The target is an anti-sigma factor from an unclassified *Bosea* species, and the binder is a nanobody of 117 residues. Structures and outcomes here are both computed: a structure prediction model judges the binding, and no assay has tested it. Residues are numbered sequentially along each chain, not by an antibody scheme.

Target sequence: MTGSARDTLLARDLLSAHLRSLQQESPIQVASSDAHTVKPWFAGKVDFSPEVRDLAAQGYPLLGGRLDTIAGRRVGVLVYKRRLHLINVFAWASDAPDTAPALTKRNGYNLLSWTRGGVVYTAVSDLDGDELKQLSQML

Starting binder sequence: QVQLVESGGGLVQSGDSLRLSCTASGRISGFNLMGWYRQAPGKRRELVADIFGPDLPHYADSVKGRFTISRDNTKDTVYLQMNSLKPEDTAVYYCNAYRWSRGASYWGKGTQVTVSS

Structure prediction before any mutation:
């Protein structure tokens, strides 16, 4: 098994899920109506506790959360926007050690991945990569 | 095809209120975002406020606490209540509607708001 082939398939799944969310009537299943709505909604639905922050004051309002499937596994998704760009932050539990954000590009989209506290996060958006990195630093 | 029609602009004094409205019509509905942008002479068009879905608003810092955005039950009309107007609010105000599945903004022709001191 090559890590490059696995990484390519994962990136393709993440981008596909992002693009599907653009076609839905809504990209969220729970709305961010106050500071305590989204995080507790994930309890009992995923096997980890995602870091959830509303960053509207920094120009990255949290719209809400949803569940999705990536590579056959249930994941949590934190949904942000920046100006008109939708940002999906996919999250799942992992045994991997903490990592700094790593950016890859695919078909005009940026995929930014990092691991923190036993959770892998991947932000997917057509937002500029530097602005996507700013989001990851504030979560 | 989508048409956006703004109304409610005008000339007012500092401290006054105005209410803008914008109605979208055409073959496309179900916009993810509707909102208001403004452009003053010599400046770039800037976001004033937008509303995600029926009731999740966001505001520029310069208008927070003074302006209120809302959307009607049909989701085809968006309103901007502008209280405590200042000369700095003078601009052409543009309605915007956006749907992520189409990747495009739809814009109105704009309505002038002028606030005298």
């Amino acid at each position: 098994m090559t890590g490059s082939a696995r990484d390519t398939l994962l990136a393709r799944d993440l981008l596909s899920a992002h693009l599907r969310s653009l076609q839905q009537e809504s990209p969220i299943q729970v709305a961010s109506s106050d500071a305590h709505t989204v995080k507790p909604w994930f309890a009992g639905k995923v096997d980890f506790s995602p870091e959830v922050r509303d960053l509207a004051a920094q120009g990255y309002p949290l719209l809400g959360g949803r569940l999705d499937t990536i590579a056959g596994r249930r994941v949590g998704v934190l949904v942000y926007k920046r100006r008109l760009h939708l940002i999906n932050v996919f999250a799942w539990a992992s045994d991997a050690p903490d990592t700094a954000p790593a950016l890859t590009k695919r078909n005009g989209y940026n995929l930014l991945s990092w691991t923190r506290g036993g959770v892998v996060y991947t932000a997917v958006s057509d937002l500029d990569g530097d602005e996507l990195k700013q989001l990851s630093q504030m979560l | 095809q989508v048409q956006l029609v703004e109304s409610g602009g005008g000339l007012v004094q500092s401290g006054d209120s105005l209410r803008l409205s914008c109605t979208a019509s055409g073959r496309i509905s179900g916009f993810n975002l509707m909102g208001w942008y403004r452009q003053a002479p010599g400046k770039r068009r800037e976001l004033v406020a937008d509303i995600f879905g029926p009731d999740l608003p966001h505001y520029a810092d310069s208008v927070k606490g003074r302006f209120t955005i809302s959307r009607d039950n049909t989701k085809d009309t968006v309103y901007l209540q502008m209280n405590s107007l200042k000369p700095e609010d003078t601009a052409v105000y543009y309605c915007n509607a956006y749907r992520w599945s189409r990747g495009a903004s739809y814009w109105g022709k704009g309505t002038q708001v002028t606030v005298s001191s």

In its predicted pose, the starting binder uses all three CDRs. In CDR1, the N32 side chain hydrogen-bonds to the backbone of target E25, and L33 rests on target K81. In CDR2, D50 forms a salt bridge with K81, F52 sits among target P27, I28 and L63, L56 also touches L63, and H58 lies against target P61. In CDR3, Y98 covers target L84, while W100 fills a greasy patch of L22, P27, L63 and L86 and hydrogen-bonds to the backbone of L84. S101 pairs backbone to backbone with L22 and touches Q23.

Each round below tests substitutions on the best design so far.

Round 1: F52M and S101R

The F52M, S101R variant is thought to leave this binder far less able to bind the target than the starting design, which stays the best so far. F52 had packed against target P27, I28 and L63, and S101 had met L22 and Q23. With both changed, the model finds no placement it trusts. Perhaps flexible methionine fills the greasy site less well than a flat ring, and arginine is bulky and charged where serine was small; the pair cannot be separated.

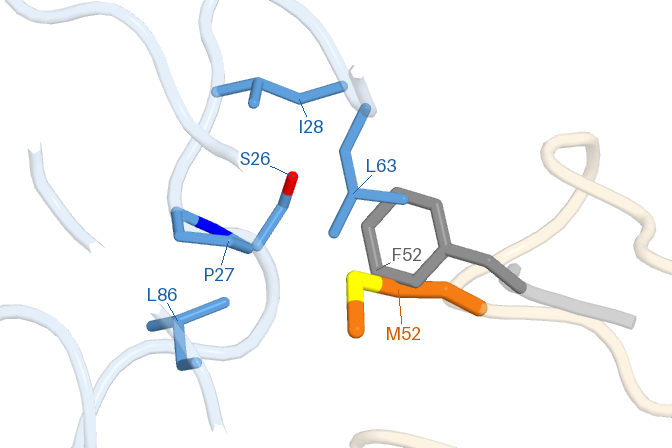
The F52M substitution near target residues P27, I28 and L63, with the old side chain in gray, the new one in orange and the target in blue. Each close-up shows one of several predicted models, with close polar atoms joined by dashes; the description keeps to bonds found in a majority of the models.

Round 2: L33I and L56V

Annotation for L33I with L56V: predicted affinity-enhancing. The pair is carried forward as the new best design so far. I33 still packs on target K81 and now reaches L84 as well, while V56 keeps its contact with L63. H58, itself unchanged, gains a contact with A56. Both new side chains remain greasy, which plausibly suits these surfaces, but the round does not show which one helps.

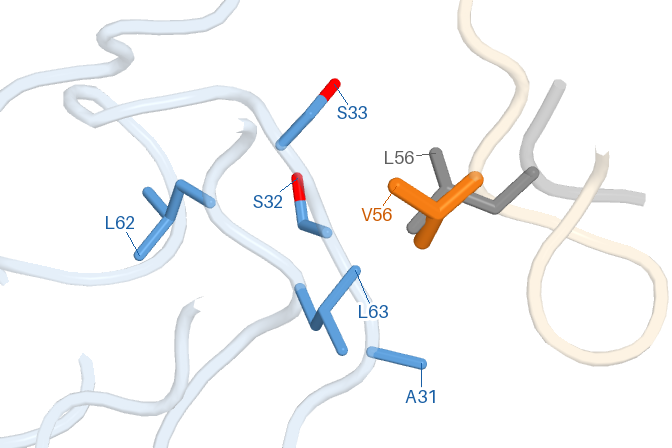
The L56V substitution near target residues S32, S33 and L63.

Round 3: D50N and F52V

With D50N and F52V installed, the binder is predicted to prove a far inferior one to the best design so far, and neither change is kept. D50 had held a salt bridge with target K81, and F52 had packed on P27, I28 and L63. The variant has no reliable predicted pose. Asparagine carries no charge to pair with lysine, and valine is much smaller than phenylalanine, so either loss may contribute.

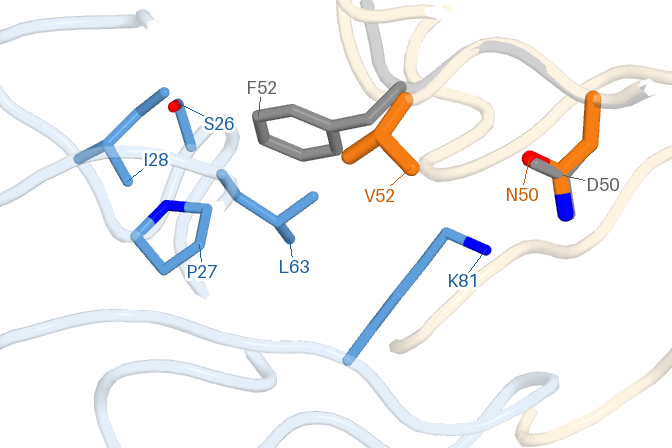
The D50N and F52V substitutions, laid onto the earlier design's pose, near target residues P27, I28, L63 and K81.

Round 4: I33S, Y98V and S105V

Curator note: with I33S, Y98V and S105V in place, the binder plausibly binds the target much worse than the best design so far, which is retained. I33 had packed on target K81 and L84, Y98 had covered L84, and S105 had only grazed it. The predicted complex loses its definition. Serine is small and polar where isoleucine was greasy, and valine lacks tyrosine's ring, so L84 may lose cover from two sides.

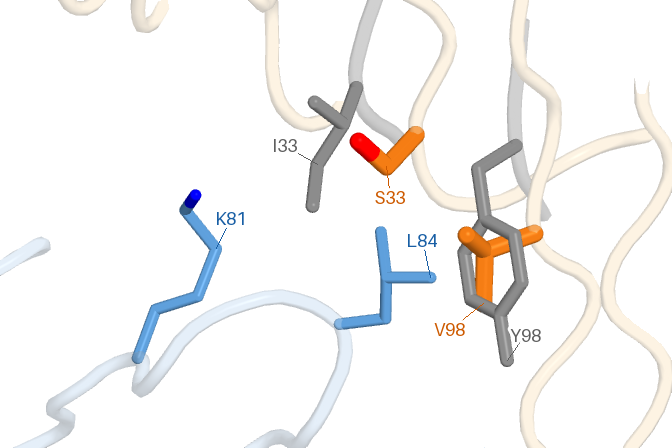
The I33S and Y98V substitutions near target residues K81 and L84.

Round 5: F52Q, D55V and S105K

Together, F52Q, D55V and S105K appear strongly detrimental to predicted binding, and the best design so far is unchanged. F52 had the substantial contacts, with target P27, I28 and L63; D55 and S105 had only light ones, with A31 and L84. The model cannot place the new binder with confidence. A likely contributor is glutamine, whose polar side chain is a poor match for a greasy site, though the other two changes are not excluded.

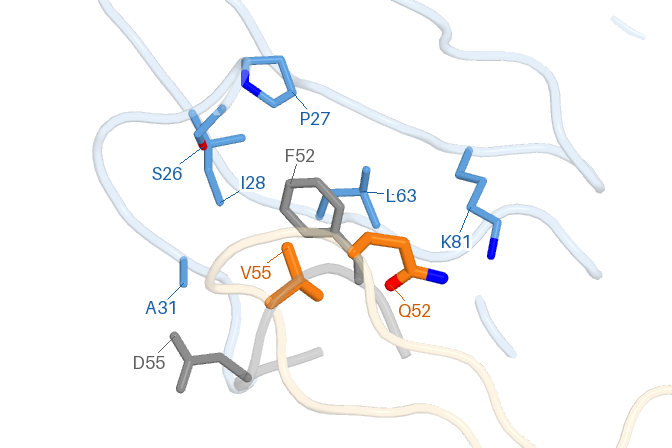
The F52Q and D55V substitutions near target residues P27, I28, A31 and L63.

Round 6: D50S, F52L and Y98K

Under D50S, F52L and Y98K, predicted affinity for the target goes down sharply, so none of the three is carried forward. They replace the partner of target K81, the ring among P27, I28 and L63, and the ring over L84. No dependable pose remains. Serine cannot form a salt bridge, and lysine brings a charge to a spot where tyrosine had met a leucine; the round does not divide the loss among them.

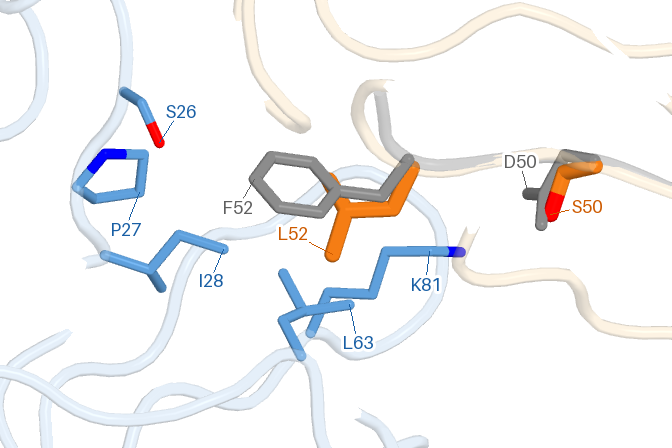
The D50S and F52L substitutions, laid onto the earlier design's pose, near target residues P27, I28, L63 and K81.

Round 7: Y98L and S101Y

The Y98L, S101Y variant is thought to leave this binder far less able to bind the target, and the best design so far stands. Y98 had packed on target L84 and S101 on Q23. The predicted interface becomes uncertain throughout. Tyrosine is far larger than serine and may not fit at position 101, while leucine at 98 is greasy but has no ring. Either could matter.

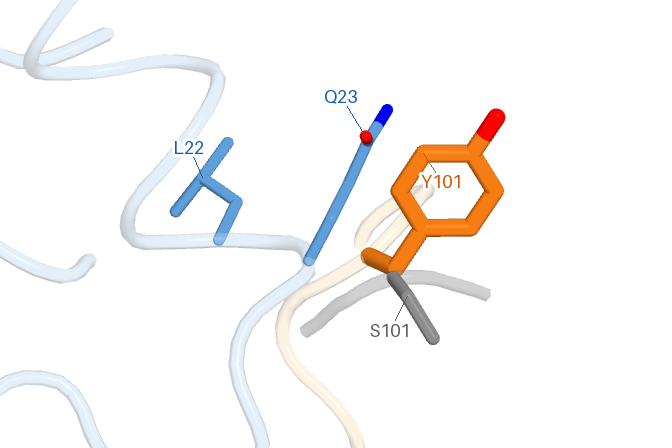
The S101Y substitution near target residues L22 and Q23.

Round 8: G53V, P54G and H58F

Annotation for G53V, P54G and H58F: predicted affinity-enhancing. All three are carried forward in a new best design so far. H58 had touched target A56 and P61 and hydrogen-bonded to the backbone of A56. F58 gives up that bond but packs on A56, G59 and P61. V53 and G54 add only faint contacts, with E25 and A31, and W100 loses its contact with L63. A greasy ring may suit the surface near P61 better than histidine, but the three changes are not separated.

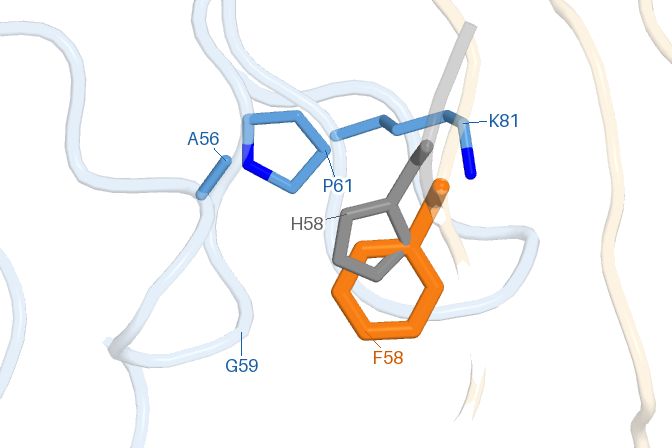
The H58F substitution near target residues A56, G59 and P61.

Round 9: R99I and S101A

With R99I and S101A installed, the binder is predicted to prove about equivalent to the best design so far, and neither is kept. Position 99 has no steady target contact before or after. A101 still touches target Q23, though the backbone pairing with L22 is absent from this model. Serine's hydroxyl seems dispensable here, since alanine lacks it at little apparent cost, unless R99I masks an effect.

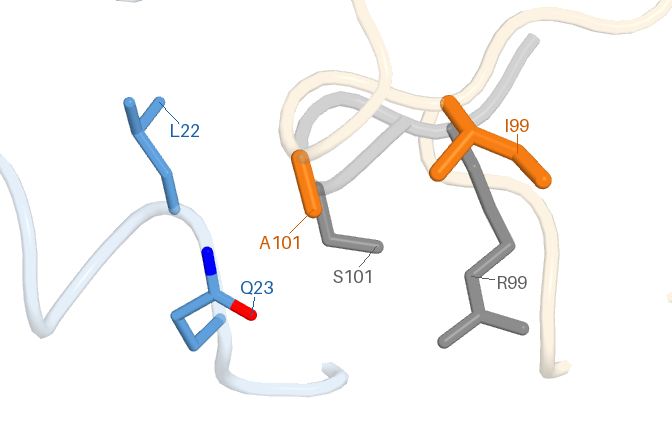
The R99I and S101A substitutions near target residues L22 and Q23.

Round 10: I33T, F52Y and V56D

Curator note: with I33T, F52Y and V56D in place, the binder plausibly binds the target much worse, and the best design so far is retained. I33 had packed on target K81 and L84, F52 on P27, I28 and L63, and V56 on L63. The model offers no trustworthy arrangement of the variant. Aspartate would put a charge beside greasy L63, a plausible source of trouble, but threonine and tyrosine arrive with it.

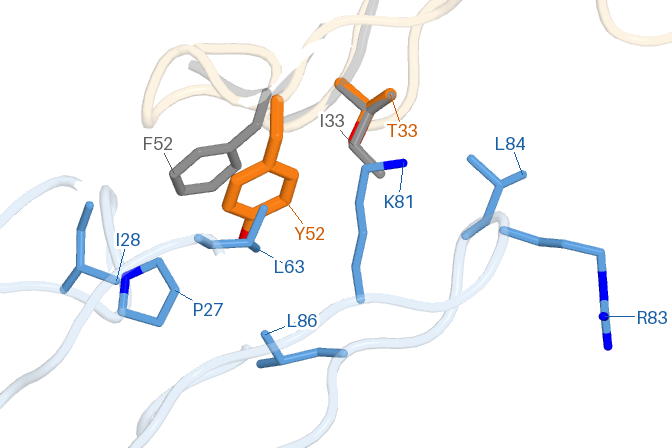
The I33T and F52Y substitutions, laid onto the earlier design's pose, near target residues P27, I28, L63, K81 and L84.

Round 11: F52Y, V56I and S101T

F52Y, V56I and S101T together appear strongly detrimental to predicted binding, and the best design so far is unchanged. Yet many contacts survive. Y52 hydrogen-bonds to target S26 and keeps I28 and L63, losing P27. I56 holds L63 and adds S32. T101 touches L22 and Q23 but lacks the backbone pairing with L22. These modest losses do not fully explain so large a predicted drop.

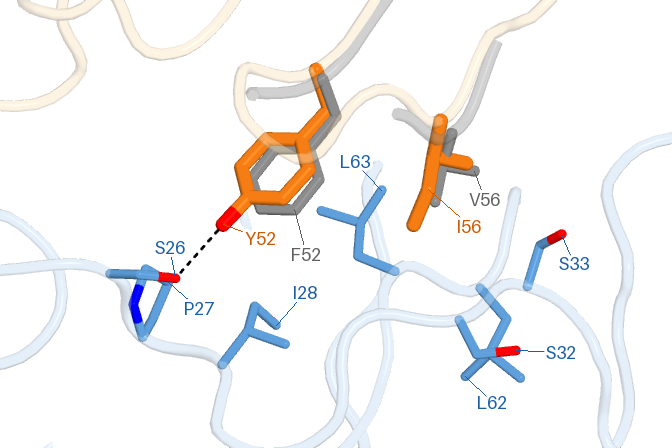
The F52Y and V56I substitutions near target residues S26, I28, S32 and L63.

Round 12: I33L, Y98W and W100Y

Under I33L, Y98W and W100Y, predicted affinity for the target goes down sharply, and none is adopted. I33 had met target K81 and L84, and Y98 had met L84. W100 had packed on L22, P27 and L86 while hydrogen-bonding to the backbone of L84. The variant's pose is not predicted with confidence. All three replacements are greasy or aromatic, so the loss may be one of size and fit rather than polarity.

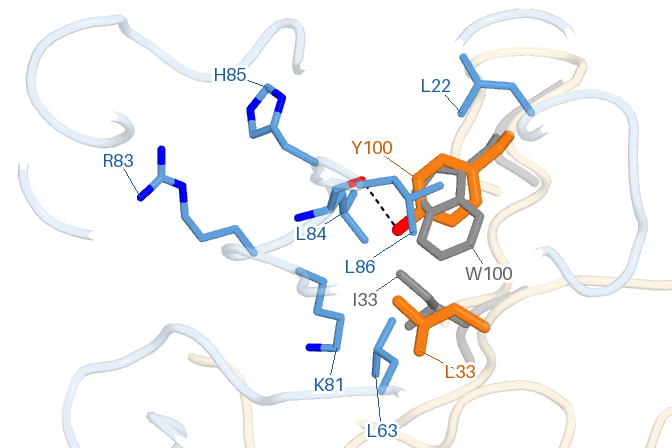
The I33L and W100Y substitutions near target residues L22, K81, L84 and L86.

Round 13: Y98D and W100S

The Y98D, W100S variant is thought to leave this binder far less able to bind the target, and the best design so far stands. Two aromatic side chains disappear at once: Y98 from target L84, and W100 from L22, P27 and L86. The model no longer settles on a clear complex. Small, polar serine cannot fill tryptophan's space, and aspartate puts a charge near a leucine; both probably hurt.

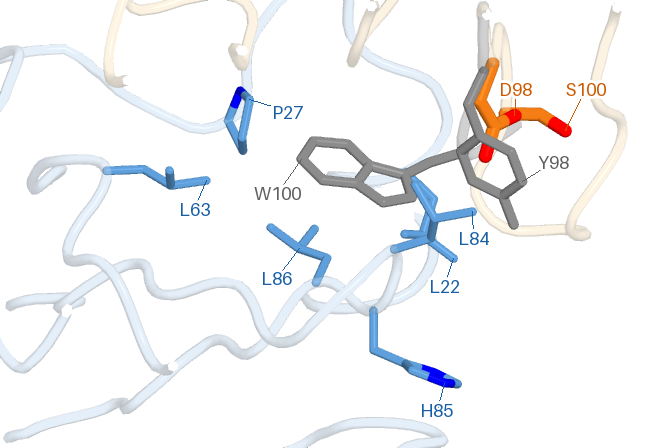
The Y98D and W100S substitutions, laid onto the earlier design's pose, near target residues L22, P27, L84 and L86.

Round 14: D50K and F52L

Annotation for D50K with F52L: strongly affinity-reducing, by prediction. The best design so far keeps D50, with its salt bridge to target K81, and F52, with its contacts to P27, I28 and L63. The variant yields no pose worth trusting. Lysine facing lysine replaces attraction with repulsion, a likely part of the loss, although F52L changes the neighboring contact too.

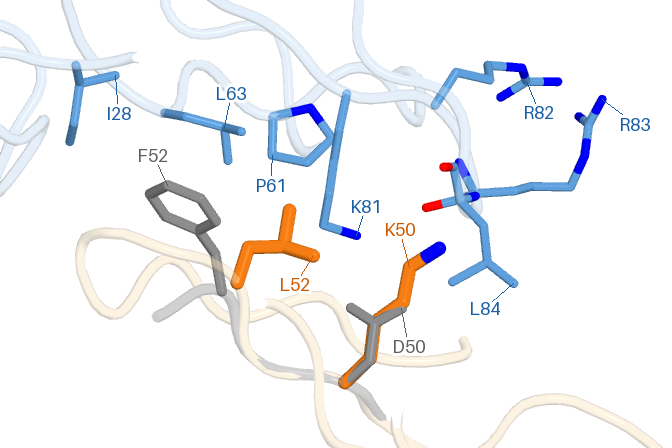
The D50K and F52L substitutions, laid onto the earlier design's pose, near target residues I28, L63 and K81.

Round 15: N32S and I33V

With N32S and I33V installed, the binder is predicted to prove a far inferior one, and neither change is kept. N32 had made light contact with target Q24 and E25, and I33 had packed on K81 and L84. Confidence in the pose is lost. Both replacements are shorter than the originals and may reach the target less well, but the old contacts alone do not account for so large a drop.

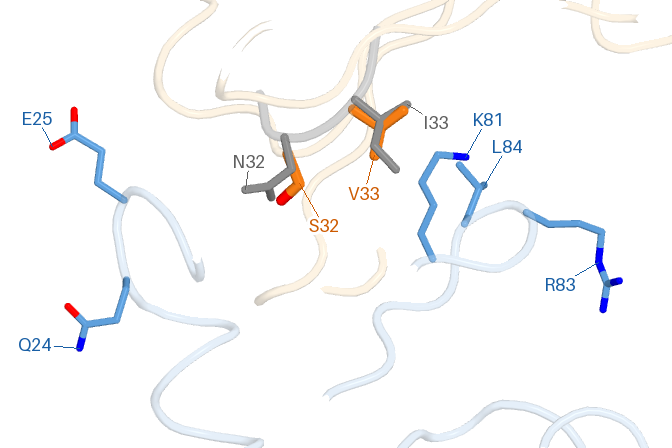
The N32S and I33V substitutions near target residues Q24, E25, K81 and L84.

Round 16: D55G and S101A

Curator note: with D55G and S101A in place, the binder plausibly binds the target better than the best design so far, and both are carried forward. Position 55 has no steady target contact before or after. A101 retains both the backbone pairing with target L22 and the contact with Q23. The listed contacts are therefore unchanged and do not explain the predicted gain, nor do they show which substitution brings it.

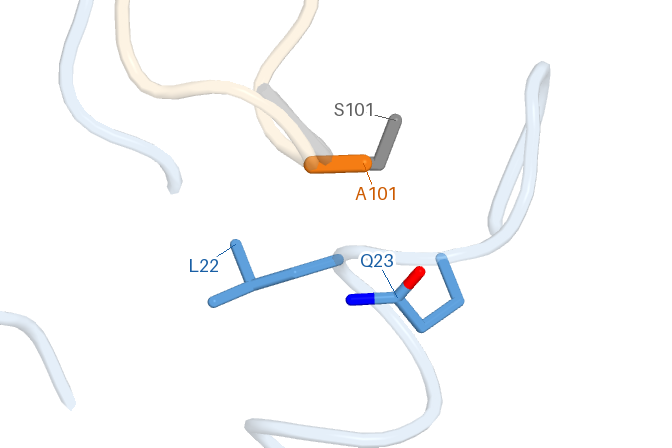
The S101A substitution near target residues L22 and Q23.

Round 17: D50E and F52V

D50E and F52V together appear strongly detrimental to predicted binding, so the best design so far keeps D50 and F52. E50 still forms the salt bridge with target K81. V52, however, touches only L63 and K81, where F52 had reached S26, P27, I28 and L63. Contacts made by N32, V56 and F58 also weaken. Valine's smaller size may leave the site underfilled, though glutamate's extra length could also disturb the fit.

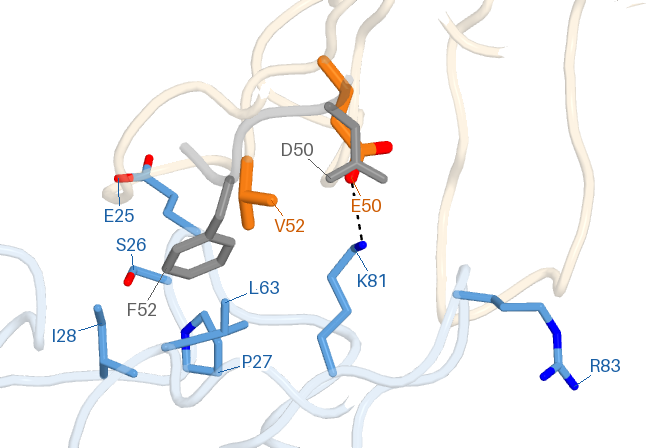
The D50E and F52V substitutions near target residues S26, P27, I28, L63 and K81.

The best design overall is the one from round 16. It carries L33I, G53V, P54G, D55G, L56V, H58F and S101A, and is predicted to bind far better than the starting design.

Final binder sequence: QVQLVESGGGLVQSGDSLRLSCTASGRISGFNIMGWYRQAPGKRRELVADIFVGGVPFYADSVKGRFTISRDNTKDTVYLQMNSLKPEDTAVYYCNAYRWARGASYWGKGTQVTVSS

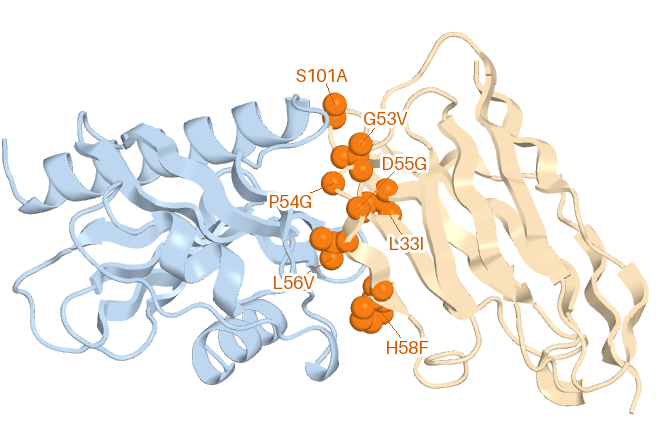
The whole final complex, with the target in pale blue, the binder in pale orange and the side chains that differ from the start as orange spheres.

What this target wants from a binder

The predictions favor a greasy, aromatic core flanked by one negative charge. Position 52 calls for phenylalanine against target P27, I28 and L63: every variant that replaces it fares far worse, even with tyrosine, though always alongside other changes. W100 likewise looks best kept as tryptophan, and Y98 as tyrosine over L84, with the same caution.

Position 50 favors aspartate facing K81. Neutral or positive replacements go with large predicted losses, and so does glutamate, despite keeping the salt bridge; each was tested together with a change at F52. Position 33 favors isoleucine, position 56 a compact greasy residue such as valine, and position 58 phenylalanine near P61. N32 is best left alone, on the evidence of one paired test.

Position 101 favors something small. Alanine is tolerated in two pairings, while arginine, tyrosine and threonine appear only in variants that fare far worse. What to avoid, then, is polarity or charge in the greasy sites, lost aromatic rings, bulk at 101, and a positive charge facing K81.